A binder at this site on Endonuclease V from a Thorarchaeota archaeon faced mixed chemistry: acidic and polar loop residues lay beside exposed hydrophobic side chains and arginines. Covering such a surface means shielding its nonpolar parts while finding partners for the polar groups that lose contact with water.

Target sequence: MKLELKDEQERLRDRVICTDHNIQNRTHVTGVDVSYHDDMAFGAAVTLDIDDNSVLGETQISVSEVREYIPEQFYLREGPVLERLLAEHKVTGPVLVDANGILHPRRFGLASHIGVRLNIVTIGVAKTLLLGQAQERINDTARIIDKGELVGMALWLGQRETPLYVSVGHRISLHSAVAIVRASSFPSYPEPLQLADRLSRENRRLHLADVKSAALED

Starting minibinder, 70 residues: MTLDEAQEWLRRNHPDLADVDRDQLSEEQLQRYRRLATKLYKYENDPEFRRRFGNIKGPLRDELRRFLPR

This is the structural model for those sequences.
Amino acid sequence: MKLELKDEQERLRDRVICTDHNIQNRTHVTGVDVSYHDDMAFGAAVTLDIDDNSVLGETQISVSEVREYIPEQFYLREGPVLERLLAEHKVTGPVLVDANGILHPRRFGLASHIGVRLNIVTIGVAKTLLLGQAQERINDTARIIDKGELVGMALWLGQRETPLYVSVGHRISLHSAVAIVRASSFPSYPEPLQLADRLSRENRRLHLADVKSAALED
Amino acid sequence: MTLDEAQEWLRRNHPDLADVDRDQLSEEQLQRYRRLATKLYKYENDPEFRRRFGNIKGPLRDELRRFLPR
């Protein structure tokens, strides 16, 4: 399993595009998230028009028999769920993923995996710094350098004391990725990701309520 | 809303938030100001928006104040 993931990452990582490439609707921003209970996963996608705050679409799925969580193999658990989710959810603009893109030991985190496999524009947004060194803060950002390579940006939003860590997933420049994360955030976190998180957790809650109701009727 | 529409609405409804110096703000800052004002407008005038996004009025006003001259 660990060797298989590393081999796949090596085969696919060279396909990552870190320049703006056919970004059709920069203001139609999709957030995705997954919540778990036992061997079930509850995926949600929400597309927001960040200019007028309208919700353009919501999709949710439930997946049974998901893979056990294993550190360093996060893609194997969440990746297939997100791929199924995004097969159902129409994507016309960038997709925000609560995970790293190229800000990753192999420059191929979950956001890059999803972007390459589905050939969509993806942006990684993480709450903790996985690796690299934050450089001098200039206004609301700082460059993240790892082994001499620019791999992401720290971004301070609203009144947050700690930054978000933005990285390219696929088919976008880092500059555009940061701009989209900033524009889609209120006050301190991207609203599409907040909405997706909320929807995924509500789906899980309703599932648990249904299981209880079915057990009582037995 | 356009920036002009947003400022006019703020002048009528939240005058303490309307007095920005456009010459001192970048295009990106003006777009953020416009988007926040539009969000406040929707918060006050769209019950479905309020239900979905919750009580964000305080934080919205705080963010809009950051654009005002000192």

All structures and effects on binding were computed, so they are plausible estimates rather than measurements. Each variant was built from and compared with the best design so far, called the template. Residues belong to the binder unless assigned to the target.

## Variant 1: D23E

The D23E variant was predicted to bind about as well as the template. Neither acid made a lasting target contact from this loop position, and D23 was retained.

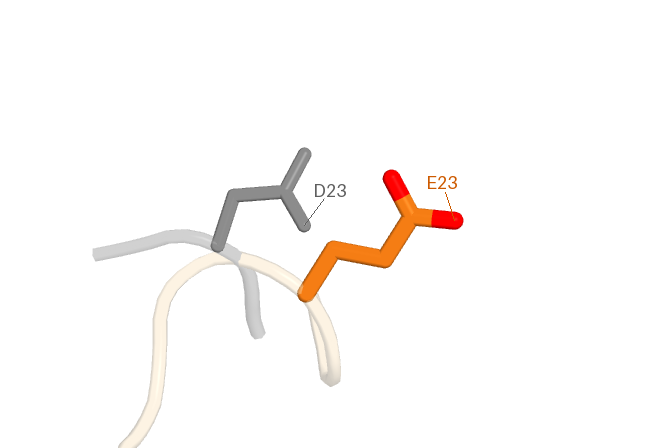
D23E, with the old side chain gray and the new one orange; target residues, blue in other close-ups, are too distant to appear. Dashes in these pictures mark polar contacts in a single prediction; the text goes by what most predictions agree on, which may be fewer bonds.

## Variant 2: R35E

Predicted binding after R35E was greatly reduced. In helix 2, R35 had rested against target I50 and D51, forming a salt bridge with the latter. Charge repulsion was a plausible cause, although the variant could not be placed reliably on the target.

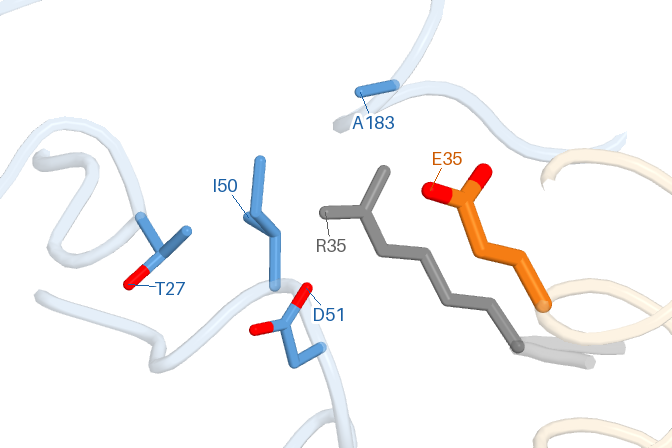
R35E with target T27, I50, D51 and A183.

## Variant 3: R66K

The R66K variant's modelled grip was essentially unchanged. R66 in helix 4 had only grazed target Q159, and lysine found no consistent partner, suggesting a peripheral position. The template stood.

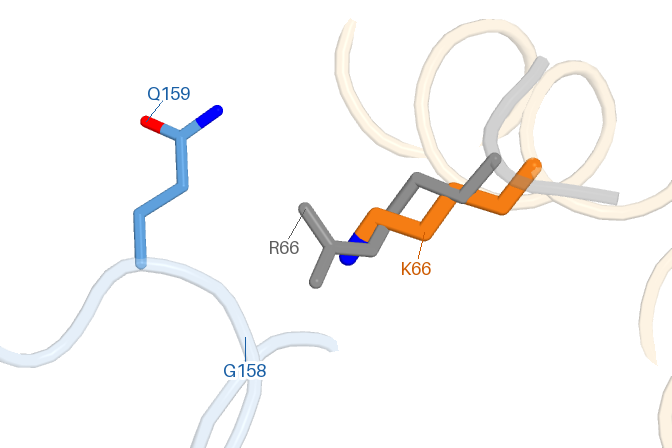
R66K with target G158 and Q159.

## Variant 4: K42Q

Against the template, K42Q showed superior predicted binding. Glutamine kept the hydrogen bond from helix 2 to the target D52 backbone and added a hydrogen bond and packing with target N53. Its amide, able to both donate and accept hydrogen bonds, probably suited this polar loop. R52 also gained contact with target L195, while E28 lost target R182 and R35 lost target I50. This variant became the template.

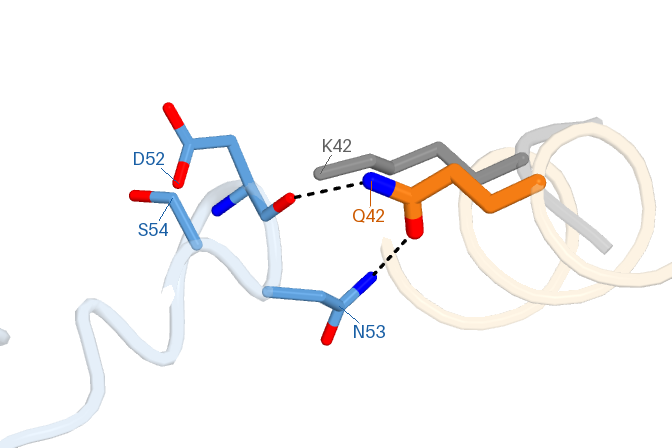
K42Q with target D52, N53 and S54.

## Variant 5: R34E

In the R34E variant, computed recognition of the target was poorer. R34 in helix 2 had held target D51 through a salt bridge and a hydrogen bond to its backbone. Glutamate could supply neither and was not kept.

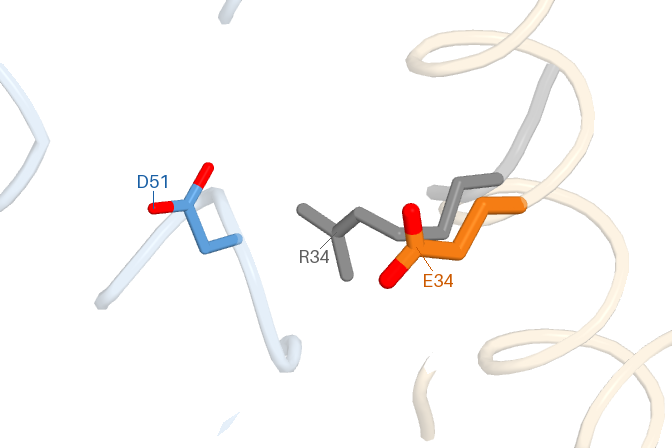
R34E with target D51.

## Variant 6: R34P and R35Q

The variant carrying R34P and R35Q was a weaker predicted binder than the template. Both salt bridges to target D51 disappeared, leaving only a glancing contact from glutamine. Proline may also have strained helix 2, but the two effects were not separated.

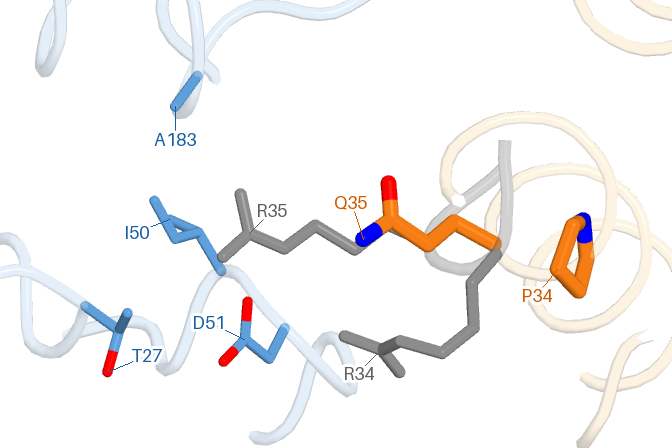
R34P and R35Q with target T27, I50, D51 and A183.

## Variant 7: K39A and I56T

After K39A and I56T, modelled binding was reduced. K39 in helix 2 had hydrogen-bonded to target N53, lain against target F186 and paired with target E191; alanine merely brushed the asparagine. In helix 4, position 56 and P59 both lost target F186. Either replacement could have been responsible, and new contacts with target R182 did not compensate.

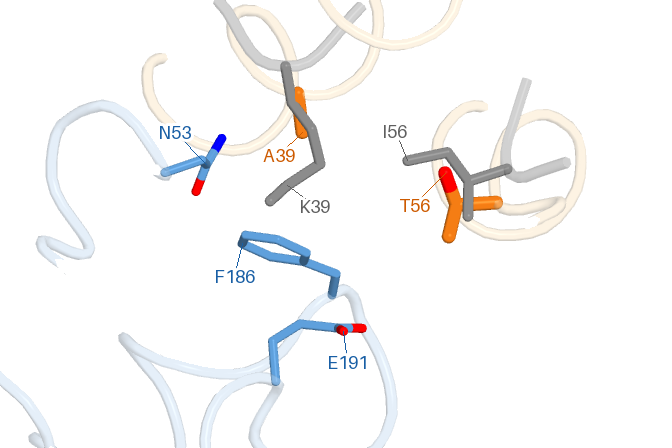
K39A and I56T with target N53, F186 and E191.

## Variant 8: T38V and R66S

With T38V and R66S, the predicted grip was tighter than before. Valine in helix 2 skimmed target N53 just as threonine had, while serine gave up a marginal contact with target Q159. These contacts did not explain the gain. Both replacements entered the template.

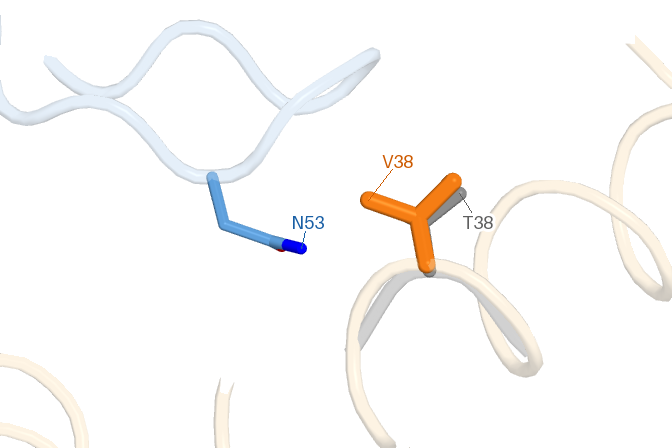
T38V with target N53.

## Variant 9: R32V

Set against the new template, R32V had far inferior computed binding. R32 had reached from helix 2 to hydrogen-bond with the target S185 backbone, which a short, nonpolar side chain cannot do. R34 also lost its bond to the target D51 backbone, suggesting a wider disturbance.

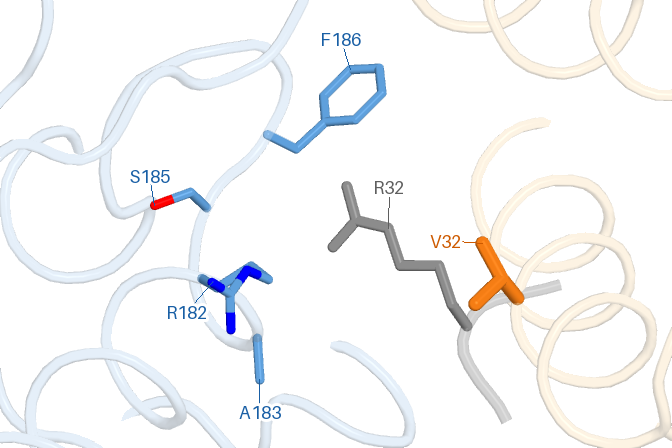
R32V with target R182, A183, S185 and F186.

## Variant 10: R51F and L60H

With R51F and L60H, predicted recognition was much poorer. Position 51 in helix 3 remained at the fringe of target R198. Histidine in helix 4 still met target F186, as leucine had, but P59 lost that contact. A polar ring may have unsettled this hydrophobic cluster, although R51F could also have contributed.

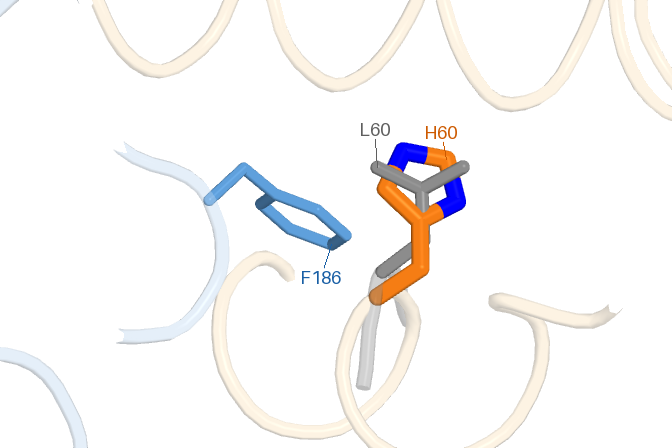
L60H with target F186.

## Variant 11: R52E

The R52E variant was modelled as a far weaker binder. R52 in helix 3 had covered target V55 and L195 and formed a salt bridge with target E58. Glutamate lost that packing and brought two negative charges together, which apparently outweighed its new salt bridge with target R198.

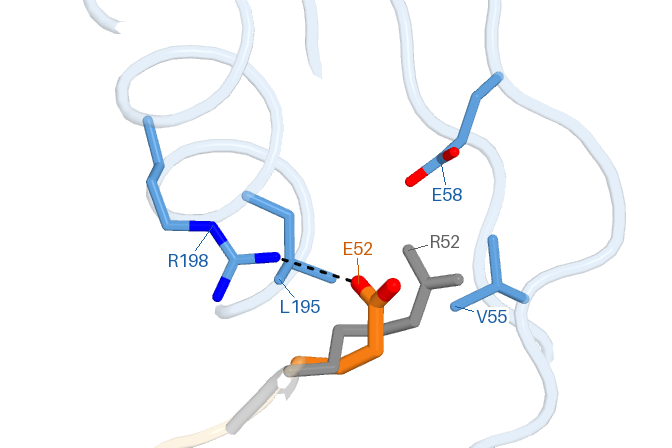
R52E with target V55, E58, L195 and R198.

## Variant 12: Q42H

Expected binding fell after Q42H. Histidine preserved the hydrogen bond to the target D52 backbone but not the one to target N53. This supported the inference that glutamine helped by engaging both residues, and Q42 stayed.

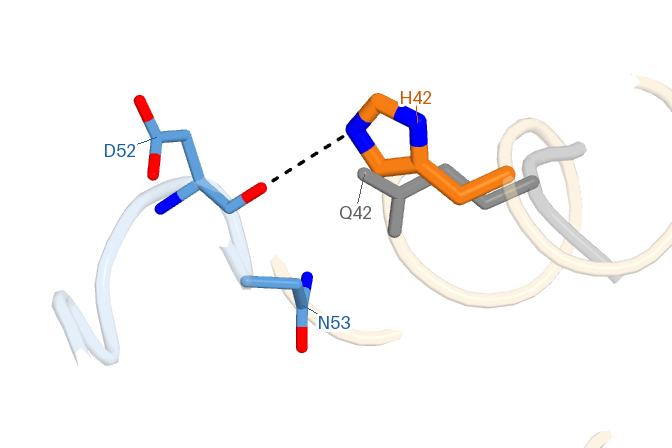
Q42H with target D52 and N53.

## Variant 13: R32F and R34K

With R32F and R34K, the computed grip was much looser. Phenylalanine traded the hydrogen bond to target S185 for faint contacts, and lysine failed to hold target D51 despite its positive charge. Arginine's reach and multiple donors may have mattered at either position.

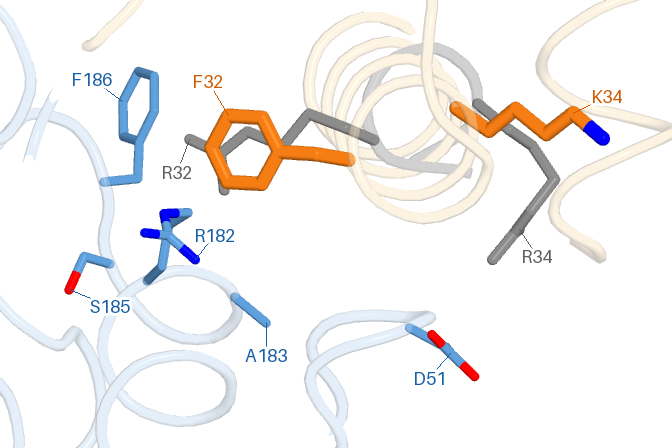
R32F and R34K with target D51, R182, A183, S185 and F186.

## Variant 14: R35M

Compared with the template, R35M was inferior in predicted binding. Methionine offered a long but uncharged chain that only grazed target I50 and N53. Target D51 lost its salt bridges to both positions 34 and 35, and a new hydrogen bond from Q31 was apparently insufficient.

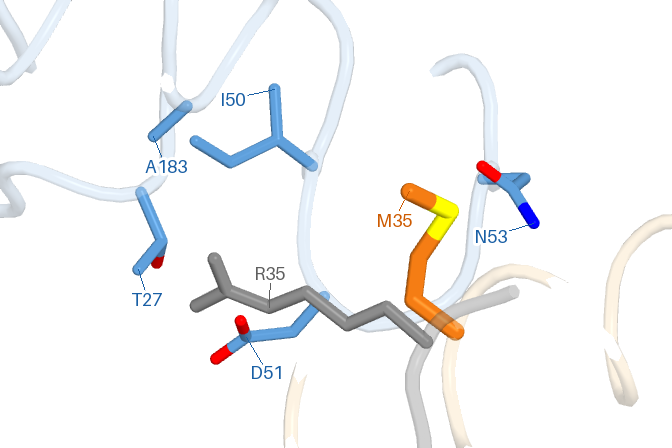
R35M with target T27, I50, D51, N53 and A183.

## Variant 15: R35N and F53W

With R35N and F53W, modelled recognition roughly equalled the template's. Asparagine hydrogen-bonded to the backbone of target I50 and D51, but both salt bridges there were lost. In helix 3, tryptophan kept phenylalanine's packing on target E191 and L195, extended it to target L48, N53 and V55, and gained hydrogen bonds. Gains may have offset losses, but neither replacement was tested alone or carried forward.

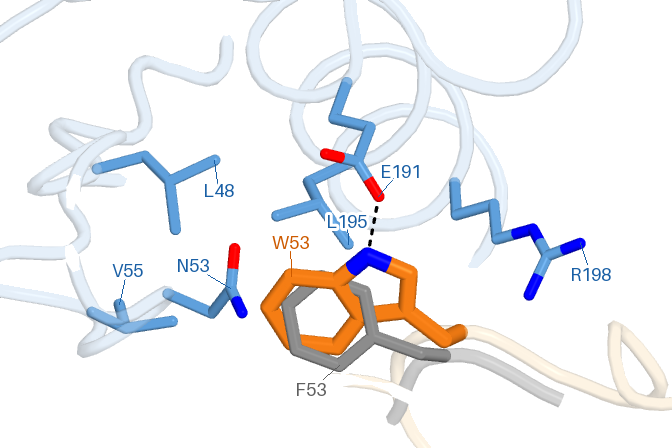
F53W with target L48, N53, V55, E191, L195 and R198.

## Variant 16: R35H

Computed binding declined after R35H. Histidine hydrogen-bonded to target N53 instead of engaging target I50 and D51, and R34 also released that aspartate. A shorter, mostly neutral side chain seemed a poor match for the acidic loop.

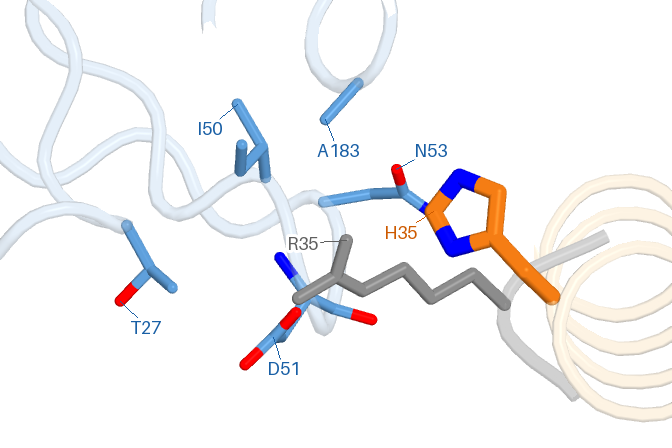
R35H with target T27, I50, D51, N53 and A183.

## Variant 17: F53L and L60K

With F53L and L60K, the predicted grip was far looser. Position 53 shifted from target E191 and L195 to target F186, which positions 56 and 60 no longer contacted. R52 also lost its salt bridge with target E58. Removing the aromatic ring, placing charge in a hydrophobic cluster, or both could have caused the decline.

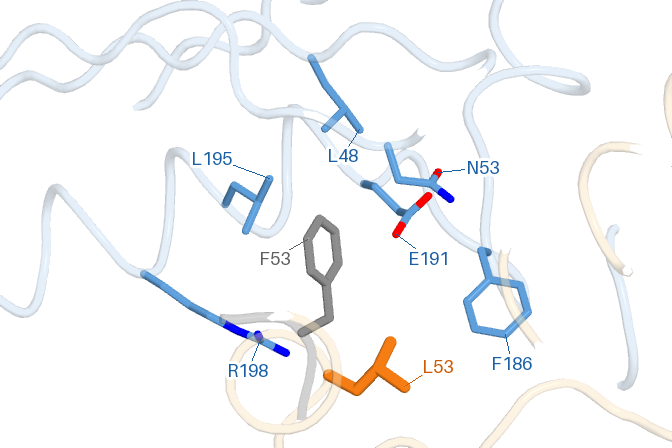
F53L with target L48, N53, F186, E191, L195 and R198.

## Variant 18: L60A

Set against the template, L60A showed superior modelled binding. Alanine still touched target F186, and F53 gained packing on target L48 and N53, although K39 and R52 each lost a packing contact. The smaller side chain may have let the binder settle more favorably. L60A was kept.

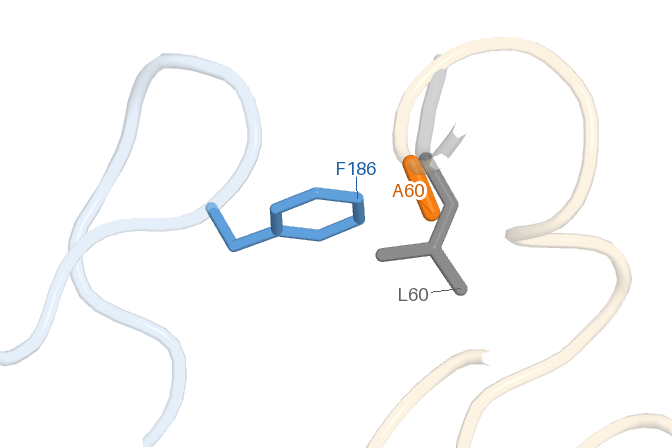
L60A with target F186.

## The resulting design and the target's preferences

Variant 18 was the best overall. It carried T38V, K42Q, L60A and R66S, had a confidently modelled interface, and was predicted to bind far better than the starting design.

Final sequence: MTLDEAQEWLRRNHPDLADVDRDQLSEEQLQRYRRLAVKLYQYENDPEFRRRFGNIKGPARDELRSFLPR

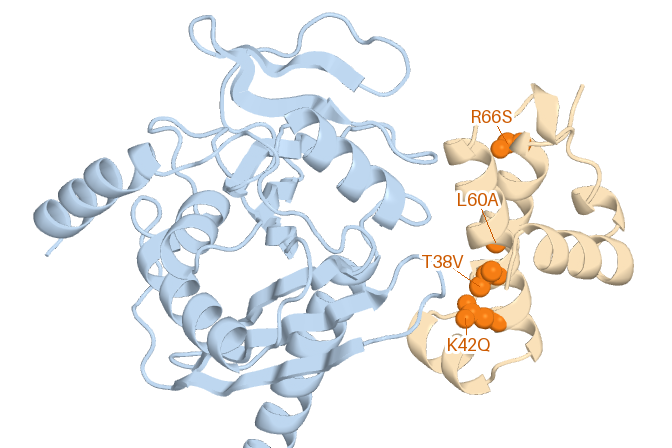
The final complex, with the target pale blue, the binder pale orange and side chains that differ from the start as orange spheres.

Along helix 2, the predictions favored long polar side chains: arginine at 32 for the target S185 backbone, arginines at 34 and 35 for target D51, and glutamine at 42 for target D52 and N53. K39 linked target N53, F186 and E191, although it was never replaced alone.

In helix 3, they favored arginine at 52 opposite target E58 and, less certainly, an aromatic ring at 53 against target L48 and L195. Target F186 was best served by a nonpolar surround of L36, I56, P59 and A60, with alanine preferred to leucine at 60.

The predictions argued against acids at 34, 35 or 52, hydrophobic substitutes for R32 and, on evidence from paired replacements only, histidine or lysine at 60.